# Shaping a minibinder against an archaeal cupin

A methionine, one residue from the end of the target chain, offers a binder a flexible, greasy side chain to gather around. It belongs to an archaeal cupin domain-containing protein, and it lies at one side of a site that also includes histidine-rich loops and a pocket among the strands.

Target sequence: MGFKAVPYTDVELENVTEEGAEGAKIRWLISKKDQATRFAMRYFEIAEGGHSPLHTHPWEHEVFVMKGKCKVVCDGEESVLTEGGVIFVPENTKHNFQNIGEGELHFICVVPMMD

Starting binder, 75 residues in three helices: GLEEKKEELKRKMYRYKRMLEQLIAQGGSYRKEFEEMYNEHFVNGKHVDDLSLKELEEKNAILRDFFRDMMPKMI

A model of the two together, with the target as the first chain:
Amino acid sequence: MGFKAVPYTDVELENVTEEGAEGAKIRWLISKKDQATRFAMRYFEIAEGGHSPLHTHPWEHEVFVMKGKCKVVCDGEESVLTEGGVIFVPENTKHNFQNIGEGELHFICVVPMMD
Amino acid sequence: GLEEKKEELKRKMYRYKRMLEQLIAQGGSYRKEFEEMYNEHFVNGKHVDDLSLKELEEKNAILRDFFRDMMPKMI
Repeated sequence: MGFKAVPYTDVELENVTEEGAEGAKIRWLISKKDQATRFAMRYFEIAEGGHSPLHTHPWEHEVFVMKGKCKVVCDGEESVLTEGGVIFVPENTKHNFQNIGEGELHFICVVPMMD
Repeated sequence: GLEEKKEELKRKMYRYKRMLEQLIAQGGSYRKEFEEMYNEHFVNGKHVDDLSLKELEEKNAILRDFFRDMMPKMI
């Protein structure tokens, strides 16, 4: 229950059920289940034409694009990132991540956990 | 000291309150969960300013654990 060192592909891929998400799946790479206390690291797989919800919340995202072509919208500003792209979403900004490429979009997304 | 800790915990309670209000207002799949927490801790019962240190500690722990569960679920 402490130390964890596994290939990310060993972590179960689950459906995302949040309203507004389309074609999204998640791997809980490191989370509360692993006794992490400060951050949760999630791996998202977004099907072609899929996207995350367009929403706002009072915490930030730190994102690293692993594969595919991501259009991120943040308070009306748009950017397109591919493999190696880095995205910071500040708290309280209206945002989503859209797969605008062919094939799957994969990205790592880190969020804070309440202190 | 004790009074400083109590004020710190009150500030955290008001942060949770504002977070819940914001999340409830936008709607979405977790609106009911946020509403339940809001009603339990900020509508029903004592006002935050009237809570004892022990009550503040208990409510802060509940709200912290709730947000630790909910925040990672939102993309």

All structures and outcomes here are computed by a model, not measured in an assay.

At the start, binder Y16, M19, F67 and M71 surround that methionine, target M114. Binder L23 rests on the target loop H57–W59, and the binder's tail, P72 to I75, reaches toward the strands. Each mutant is made from, and compared with, the best design so far, called the parent. Changes always refer to binder residues.

## L23T

If L23T is engineered into this binder, the target is predicted to find it an essentially unchanged partner. In helix 1, leucine packs against target H57, P58 and W59. The shorter threonine only grazes the last two, and binder Q26 loses its hydrogen bond to the target T56 backbone. These contacts seem to have some slack, but with no gain the parent stays.

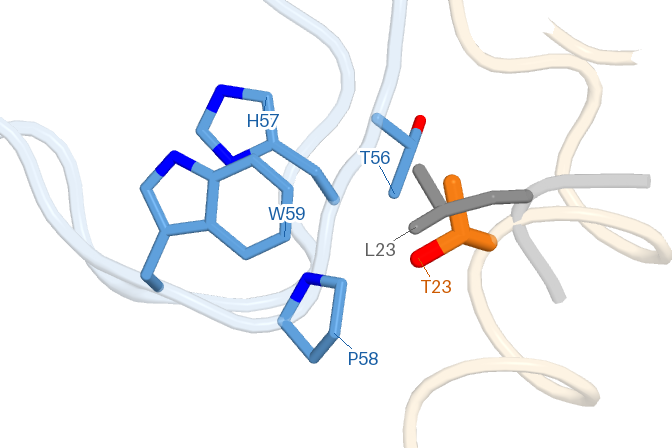
L23T beside target T56, H57, P58 and W59, with the old side chain gray, the new one orange and target residues blue. Only one of the repeated predictions is pictured each time, with dashes for its possible hydrogen bonds; only those that persist from model to model count as bonds in the text.

## F67Y

The model suggests that F67Y leaves affinity lower than before. The helix 3 phenylalanine lies against target M114, a natural pairing of aromatic ring and thioether. With tyrosine, the complex cannot be placed reliably. The added hydroxyl may be hard to accommodate in these nonpolar surroundings, and F67 is retained.

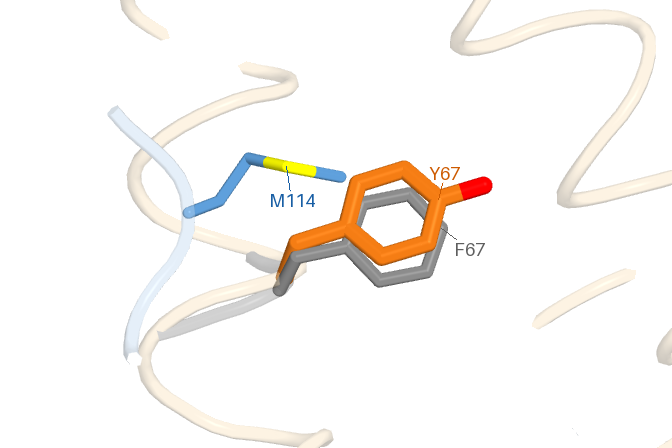
F67Y beside target M114.

## Y30R/D65Q/F67D

Y30R/D65Q/F67D is predicted to be strongly unfavorable for binding. In the parent, loop residue Y30 leans on target E18, while in helix 3 D65 brushes target K32 and F67 covers target M114. The mutant has no trustworthy structure. A carboxylate beside methionine is a plausible liability, but the three changes cannot be separated, and none is kept.

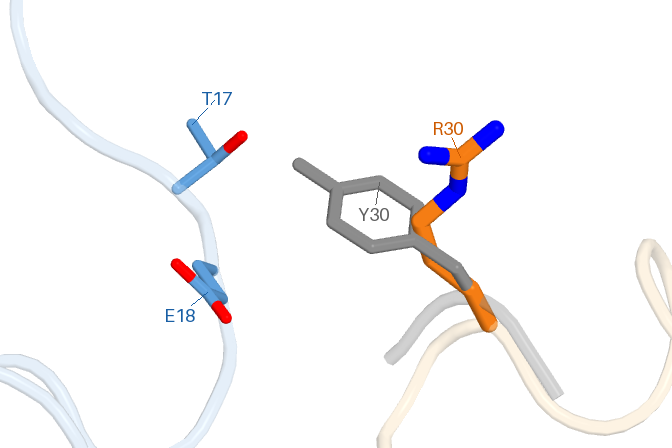
Y30R near target T17 and E18, with the mutant laid onto the parent's pose.

## S29R

For S29R, the computed effect on binding is unfavorable. This small loop serine fits against target E18 and E19 and hydrogen-bonds to the E19 backbone. Arginine might seem a good match for two glutamates, yet the model finds no convincing arrangement. Its bulk may prevent the close approach that serine allows, and the change is dropped.

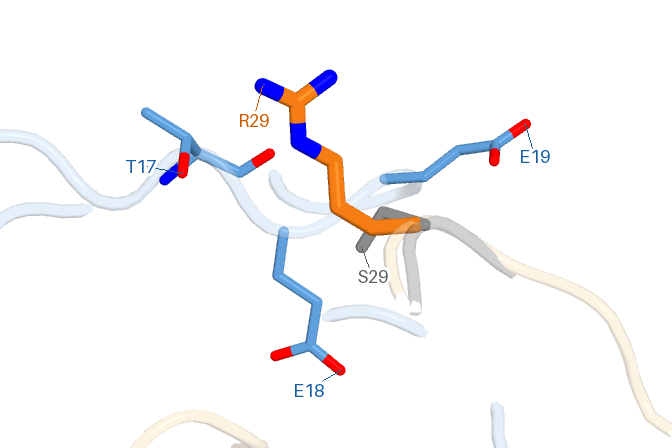
S29R near target T17, E18 and E19.

## S29T/R64M/F67H

The prediction places S29T/R64M/F67H below the parent, so it is set aside. T29 keeps the hydrogen bond to target E19 but loses serine's packing. In helix 3, M64 still meets target M114 and D115, and H67 still meets M114.

Elsewhere, binder D65 gains a salt bridge to target K32, and binder M71 and P72 reach target M113. Binder L23 and Y30, however, let go of target H57 and E18, respectively. New contacts alone do not guarantee a better design.

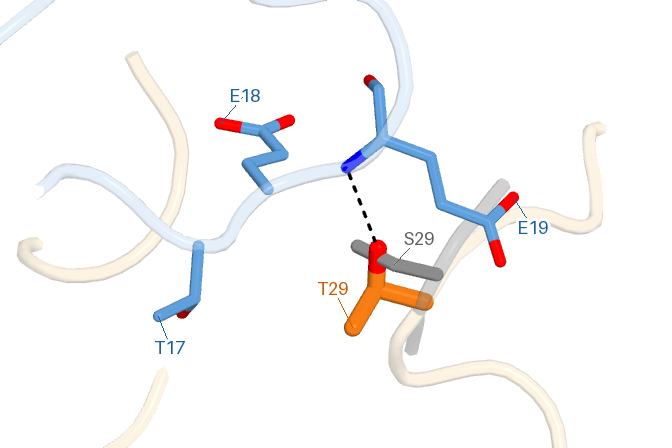
S29T near target T17, E18 and E19.

## Q22R/R68W/D69I

With Q22R/R68W/D69I, predicted binding worsens. Each original residue makes a polar link: Q22 in helix 1 hydrogen-bonds to target N92, while in helix 3 R68 bonds to the target M114 backbone and D69 pairs with target K32. Tryptophan and isoleucine are unlikely to reproduce the latter two links, although the mutant's placement is too uncertain to check. The parent stays.

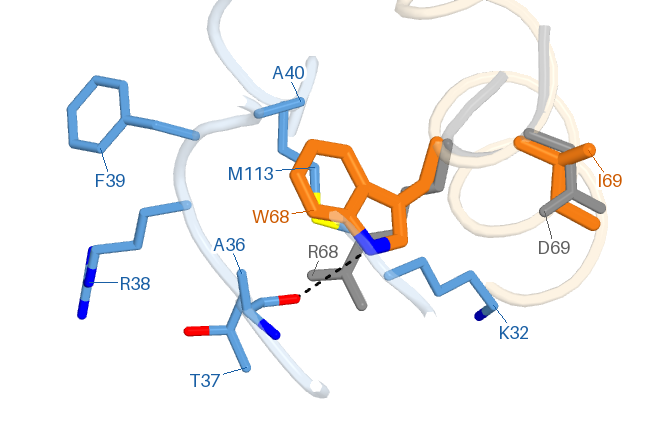
R68W and D69I near target K32, A36 through A40, and M113.

## R68N

If R68N is engineered into this binder, the target is expected to find it a much tighter partner. Like arginine, asparagine packs on target M113 and M114 and hydrogen-bonds to the M114 backbone. In the tail, the binder I75 backbone gains a hydrogen bond to target H55.

The local contacts are too similar to explain so large a gain. One inference is that a short, neutral amide does the same job with less flexibility to give up, letting the tail seat better. This mutant becomes the parent.

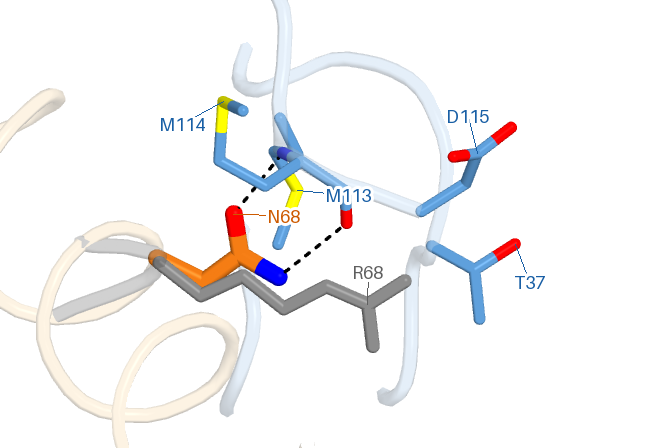
R68N near target T37, M113, M114 and D115.

## K32E

The model suggests that K32E leaves affinity about where it was. This is the binder's own K32, in helix 2, and neither lysine nor glutamate makes lasting contact with the target there. The charge reversal has no apparent partner to attract or repel, and it is not adopted.

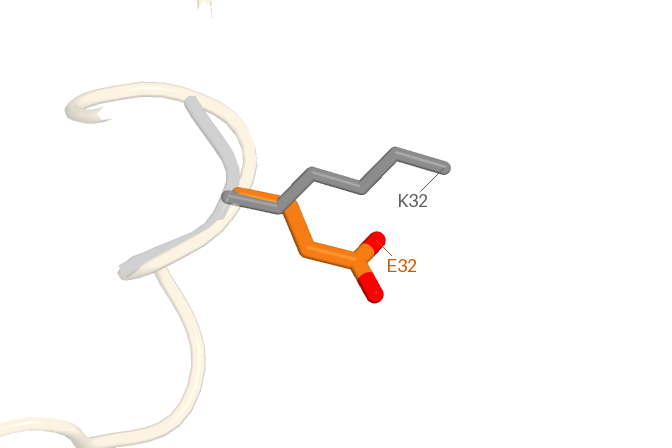
Binder K32E, with no target residue close enough to be drawn.

## R15S/S29D/F67I

R15S/S29D/F67I is computed to be highly unfavorable for binding and is discarded. In helix 1, S15 gives up arginine's slight touch on target M114, while I67 still packs there without an aromatic ring. D29 preserves serine's contacts but brings a negative charge close to target E19. Repulsion is a reasonable suspect, though it is not isolated.

Binder Q22 and K73 gain packing on target P58 and W28, respectively, while binder M19 and Q26 lose theirs on target W59 and H55.

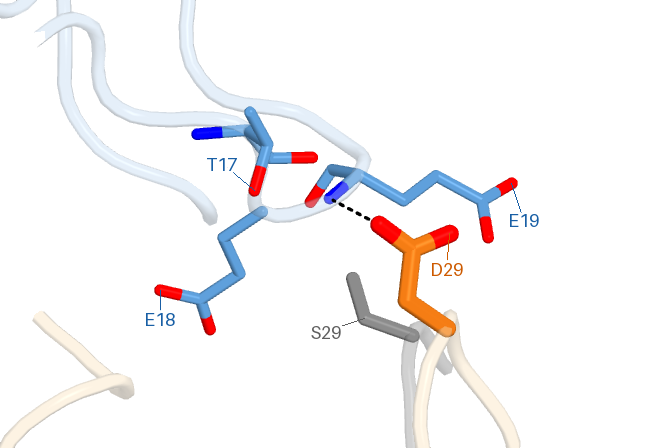
S29D near target T17, E18 and E19.

## N68W

For N68W, the predicted effect is a large loss of binding. The compact asparagine sits against target M113 and M114 and bonds to the backbone, whereas tryptophan yields no dependable model of the complex. Two neighboring methionines might seem to invite a large hydrophobe, but the rigid indole probably lacks room or a suitable bonding geometry. N68 remains.

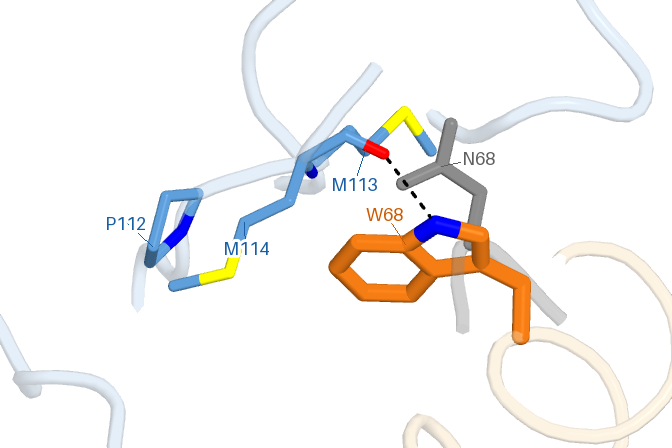
N68W near target P112, M113 and M114.

## Y16R/Q22F/K73F

Modelling ranks Y16R/Q22F/K73F below the parent. In helix 1, R16 keeps the packing on target M114 and adds a hydrogen bond to the target D115 backbone. F22 trades its hydrogen bond to target N92 for packing on T56, H57, P58 and N92. At the end of helix 3, F73 settles on target W28, which lysine only skims.

Against these additions, binder Q26 loses its packing on target H55 and its bond to the T56 backbone. The larger side chains may disturb their neighbors, and the set is not kept.

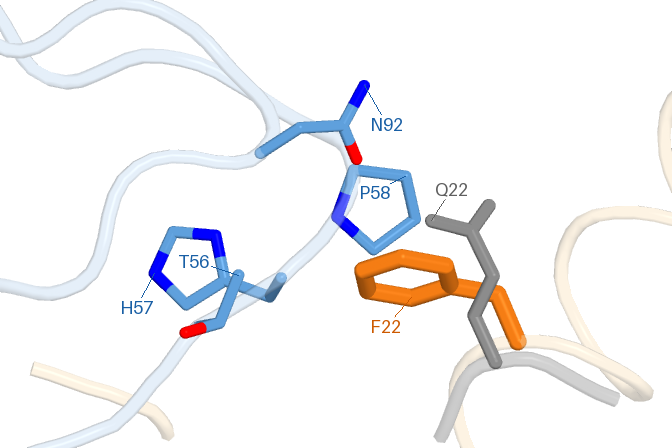
Q22F near target T56, H57, P58 and N92.

## I75L

With I75L, predicted binding holds roughly steady. The terminal isoleucine fills a pocket of target V16, F44, S52, P53 and F97. Leucine trades V16 and F97 for F107, and its backbone keeps hydrogen bonds to target E18 and H61 while losing those to H55 and H95. The pocket appears to accept either branched hydrophobe, and I75 stays.

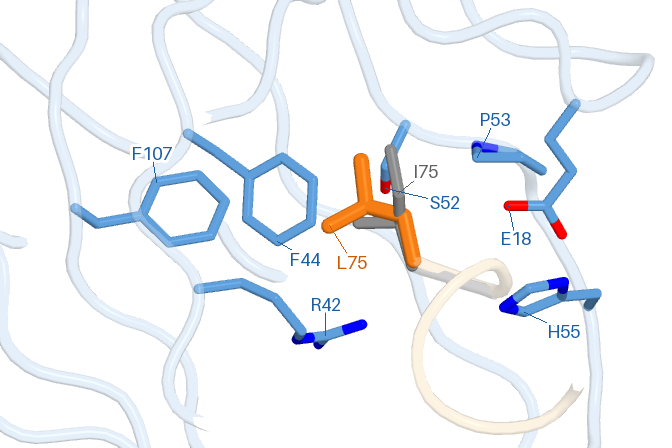
I75L among target E18, R42, F44, S52, P53, H55 and F107.

## N68R/M71L/I75L

If N68R/M71L/I75L is built into this binder, the target is predicted to find it a far looser partner. No reliable structure emerges. I75L alone is neutral, but returning to R68 undoes a large predicted gain and could explain much of the drop. Leucine may also fit poorly where the flexible M71 nestles among target W59, P112 and M114, though that change is not tested alone. The parent stands.

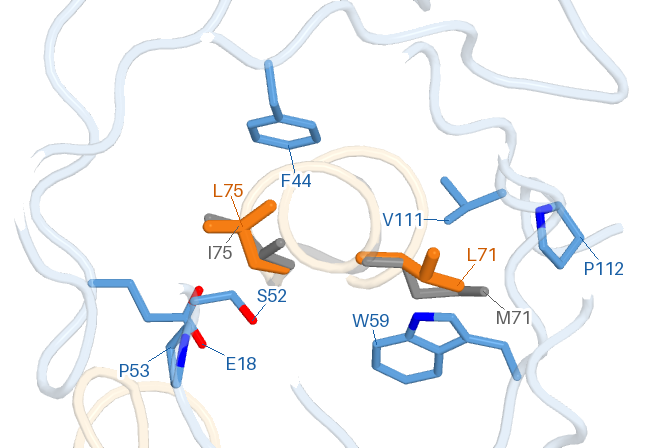
I75L and M71L near target E18, F44, S52, P53, W59, V111 and P112.

## R15E/M71Y/K73N

The model suggests that R15E/M71Y/K73N leaves affinity far lower than before, and the mutant is dropped. Its position on the target is unresolved. In the parent, R15 just reaches target M114 and K73 skims target E18, W28 and R42, whereas M71 packs among target W59, P112 and M114. A rigid tyrosine in that space is the likeliest problem, though the other changes may contribute.

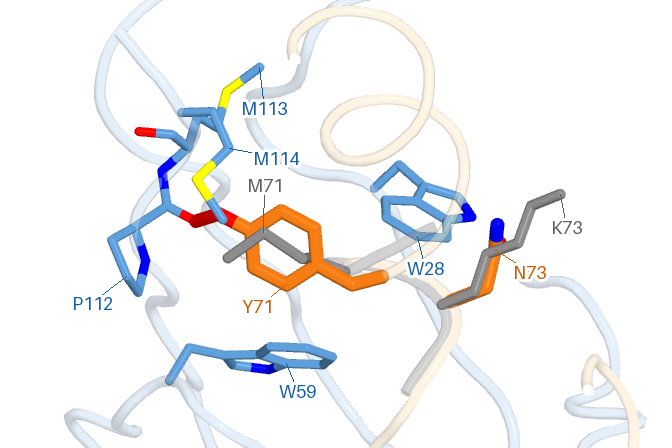
M71Y and K73N near target W28, W59, P112, M113 and M114.

## K5R

K5R is predicted to be neutral for binding. Early in helix 1, neither side chain engages the target consistently. Exchanging one positive residue for another away from the interface offers little, and the parent is unchanged.

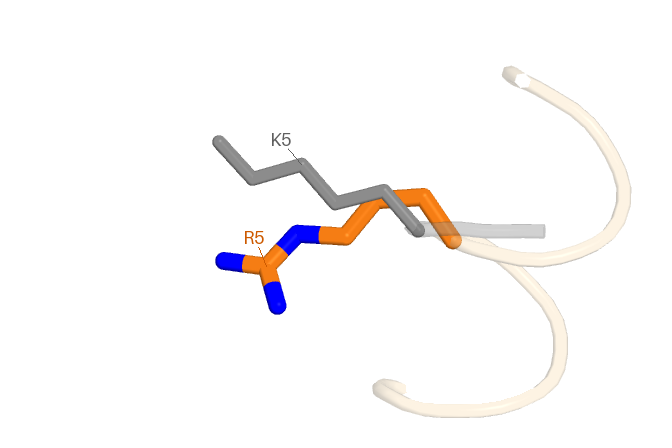
K5R, with no target residue close enough to be drawn.

## Q22M

For Q22M, the computed effect on binding is neutral. Glutamine's hydrogen bond to target N92 gives way to methionine packing on target T56, H57, P58 and N92. The nonpolar contact seems to compensate for the lost bond without surpassing it, so Q22 is retained.

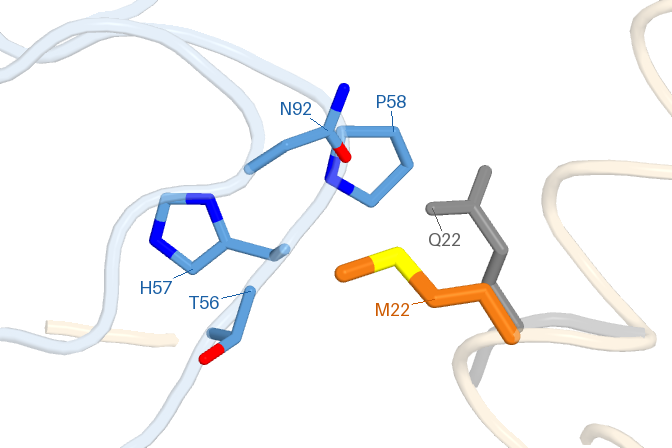
Q22M near target T56, H57, P58 and N92.

## Q26D

The prediction places Q26D above the parent, and it is carried forward. Near the end of helix 1, aspartate keeps glutamine's packing on target T56 and its hydrogen bond to that backbone, but no longer packs on target H55. Binder S29 gains a hydrogen bond to target E18 while losing packing on E19, and the binder I75 backbone loses its bond to target H95. The shorter side chain may let the adjoining loop settle better, though these mixed contacts give no clear explanation.

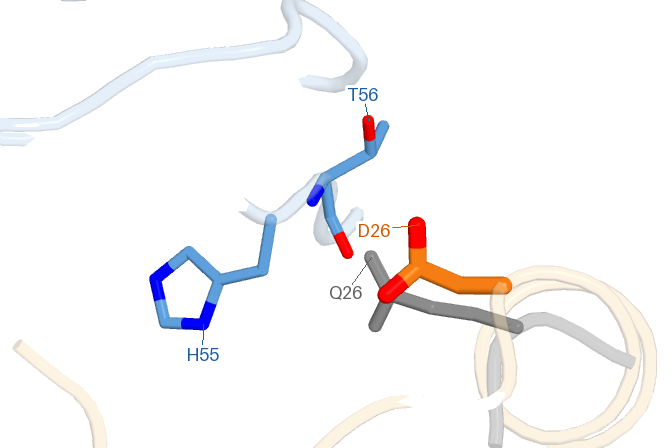
Q26D beside target H55 and T56.

## D26Y/R64K/K73L

With D26Y/R64K/K73L, predicted binding improves, making this the new parent. Y26 gives up the bond to the target T56 backbone, but packs on T56 and H57 and hydrogen-bonds to target N92. Tyrosine suits such a surface by combining a broad ring with a polar tip.

In helix 3, K64 keeps arginine's contact with target D115 but leaves M114. L73 replaces lysine with a fully nonpolar partner for target W28, and binder D65 gains a salt bridge to target K32. The credit belongs to the set as a whole.

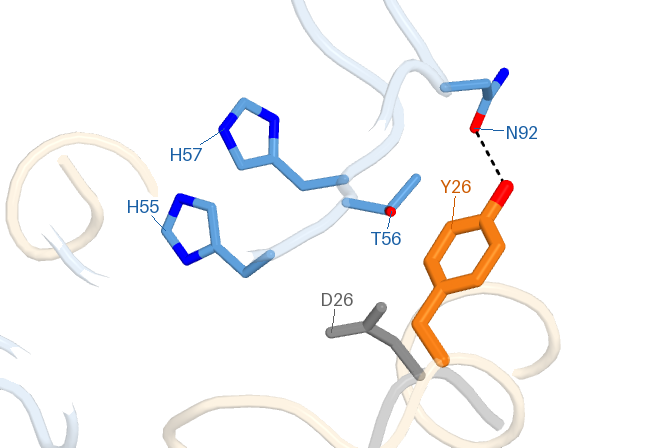
D26Y near target H55, T56, H57 and N92.

## Y16F

If Y16F is engineered into this binder, the target is expected to find it a much looser partner. Phenylalanine packs on target M114 just as tyrosine does, but farther along helix 1, binder Y26 loses its contact with target H57 and its bond to N92. The hydroxyl may help position the helix, although the local contacts do not show how. Y16 is kept.

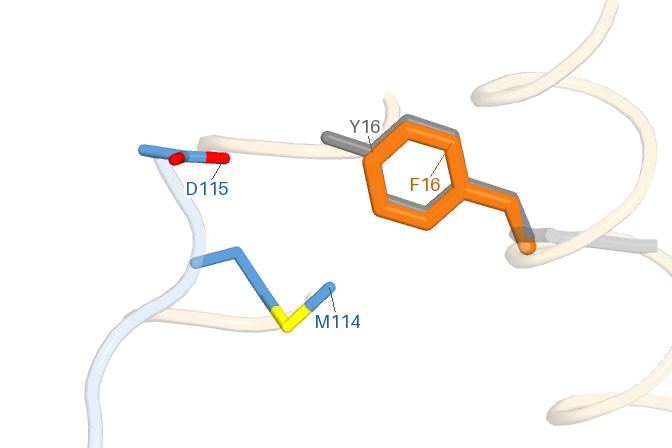
Y16F near target M114 and D115.

## The resulting design

The best design carries Q26Y/R64K/R68N/K73L relative to the start. It is predicted to bind far better, and its interface is modelled with confidence.

Final sequence: GLEEKKEELKRKMYRYKRMLEQLIAYGGSYRKEFEEMYNEHFVNGKHVDDLSLKELEEKNAILKDFFNDMMPLMI

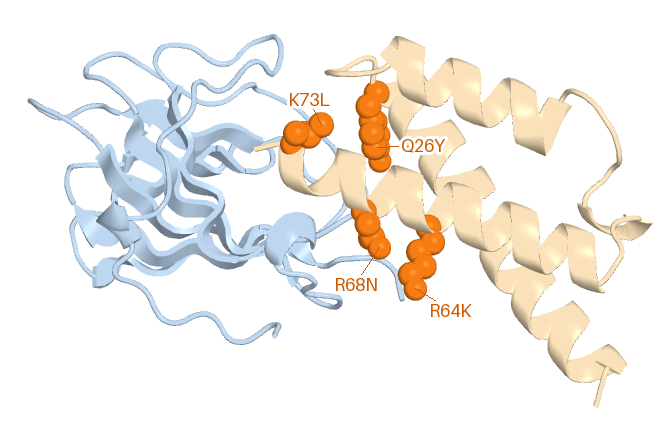
The whole final complex, with the target pale blue, the binder pale orange and side chains that differ from the start as orange spheres.

## What this target wants from a binder

The predictions favor enclosing target M114 with binder Y16, M19, F67 and M71. The exact ring matters: position 16 prefers tyrosine to phenylalanine, and position 67 prefers the reverse. Position 68 favors a small, polar asparagine that bonds to the target backbone, and this is the largest gain traced to one change. Methionine is the safest choice at 71, although its replacements appear only in combinations.

In the tail, the favored design lays binder P72 and L73 on target W28 and binder M74 against target H55, H57 and W59. Isoleucine or leucine at 75 fills the pocket by target F44. Along the target's T56 loop, binder position 26 does well with aspartate, and better with tyrosine when accompanied by K64 and L73. Binder D65 and D69 complement target K32, and a small serine at 29 suits target E18 and E19.

The predictions argue against arginine or tryptophan at 68, arginine at 29 and, less directly, a negative charge at 29 or 67. The substitutions tried singly at binder positions 5, 22, 23 and 32 make little predicted difference.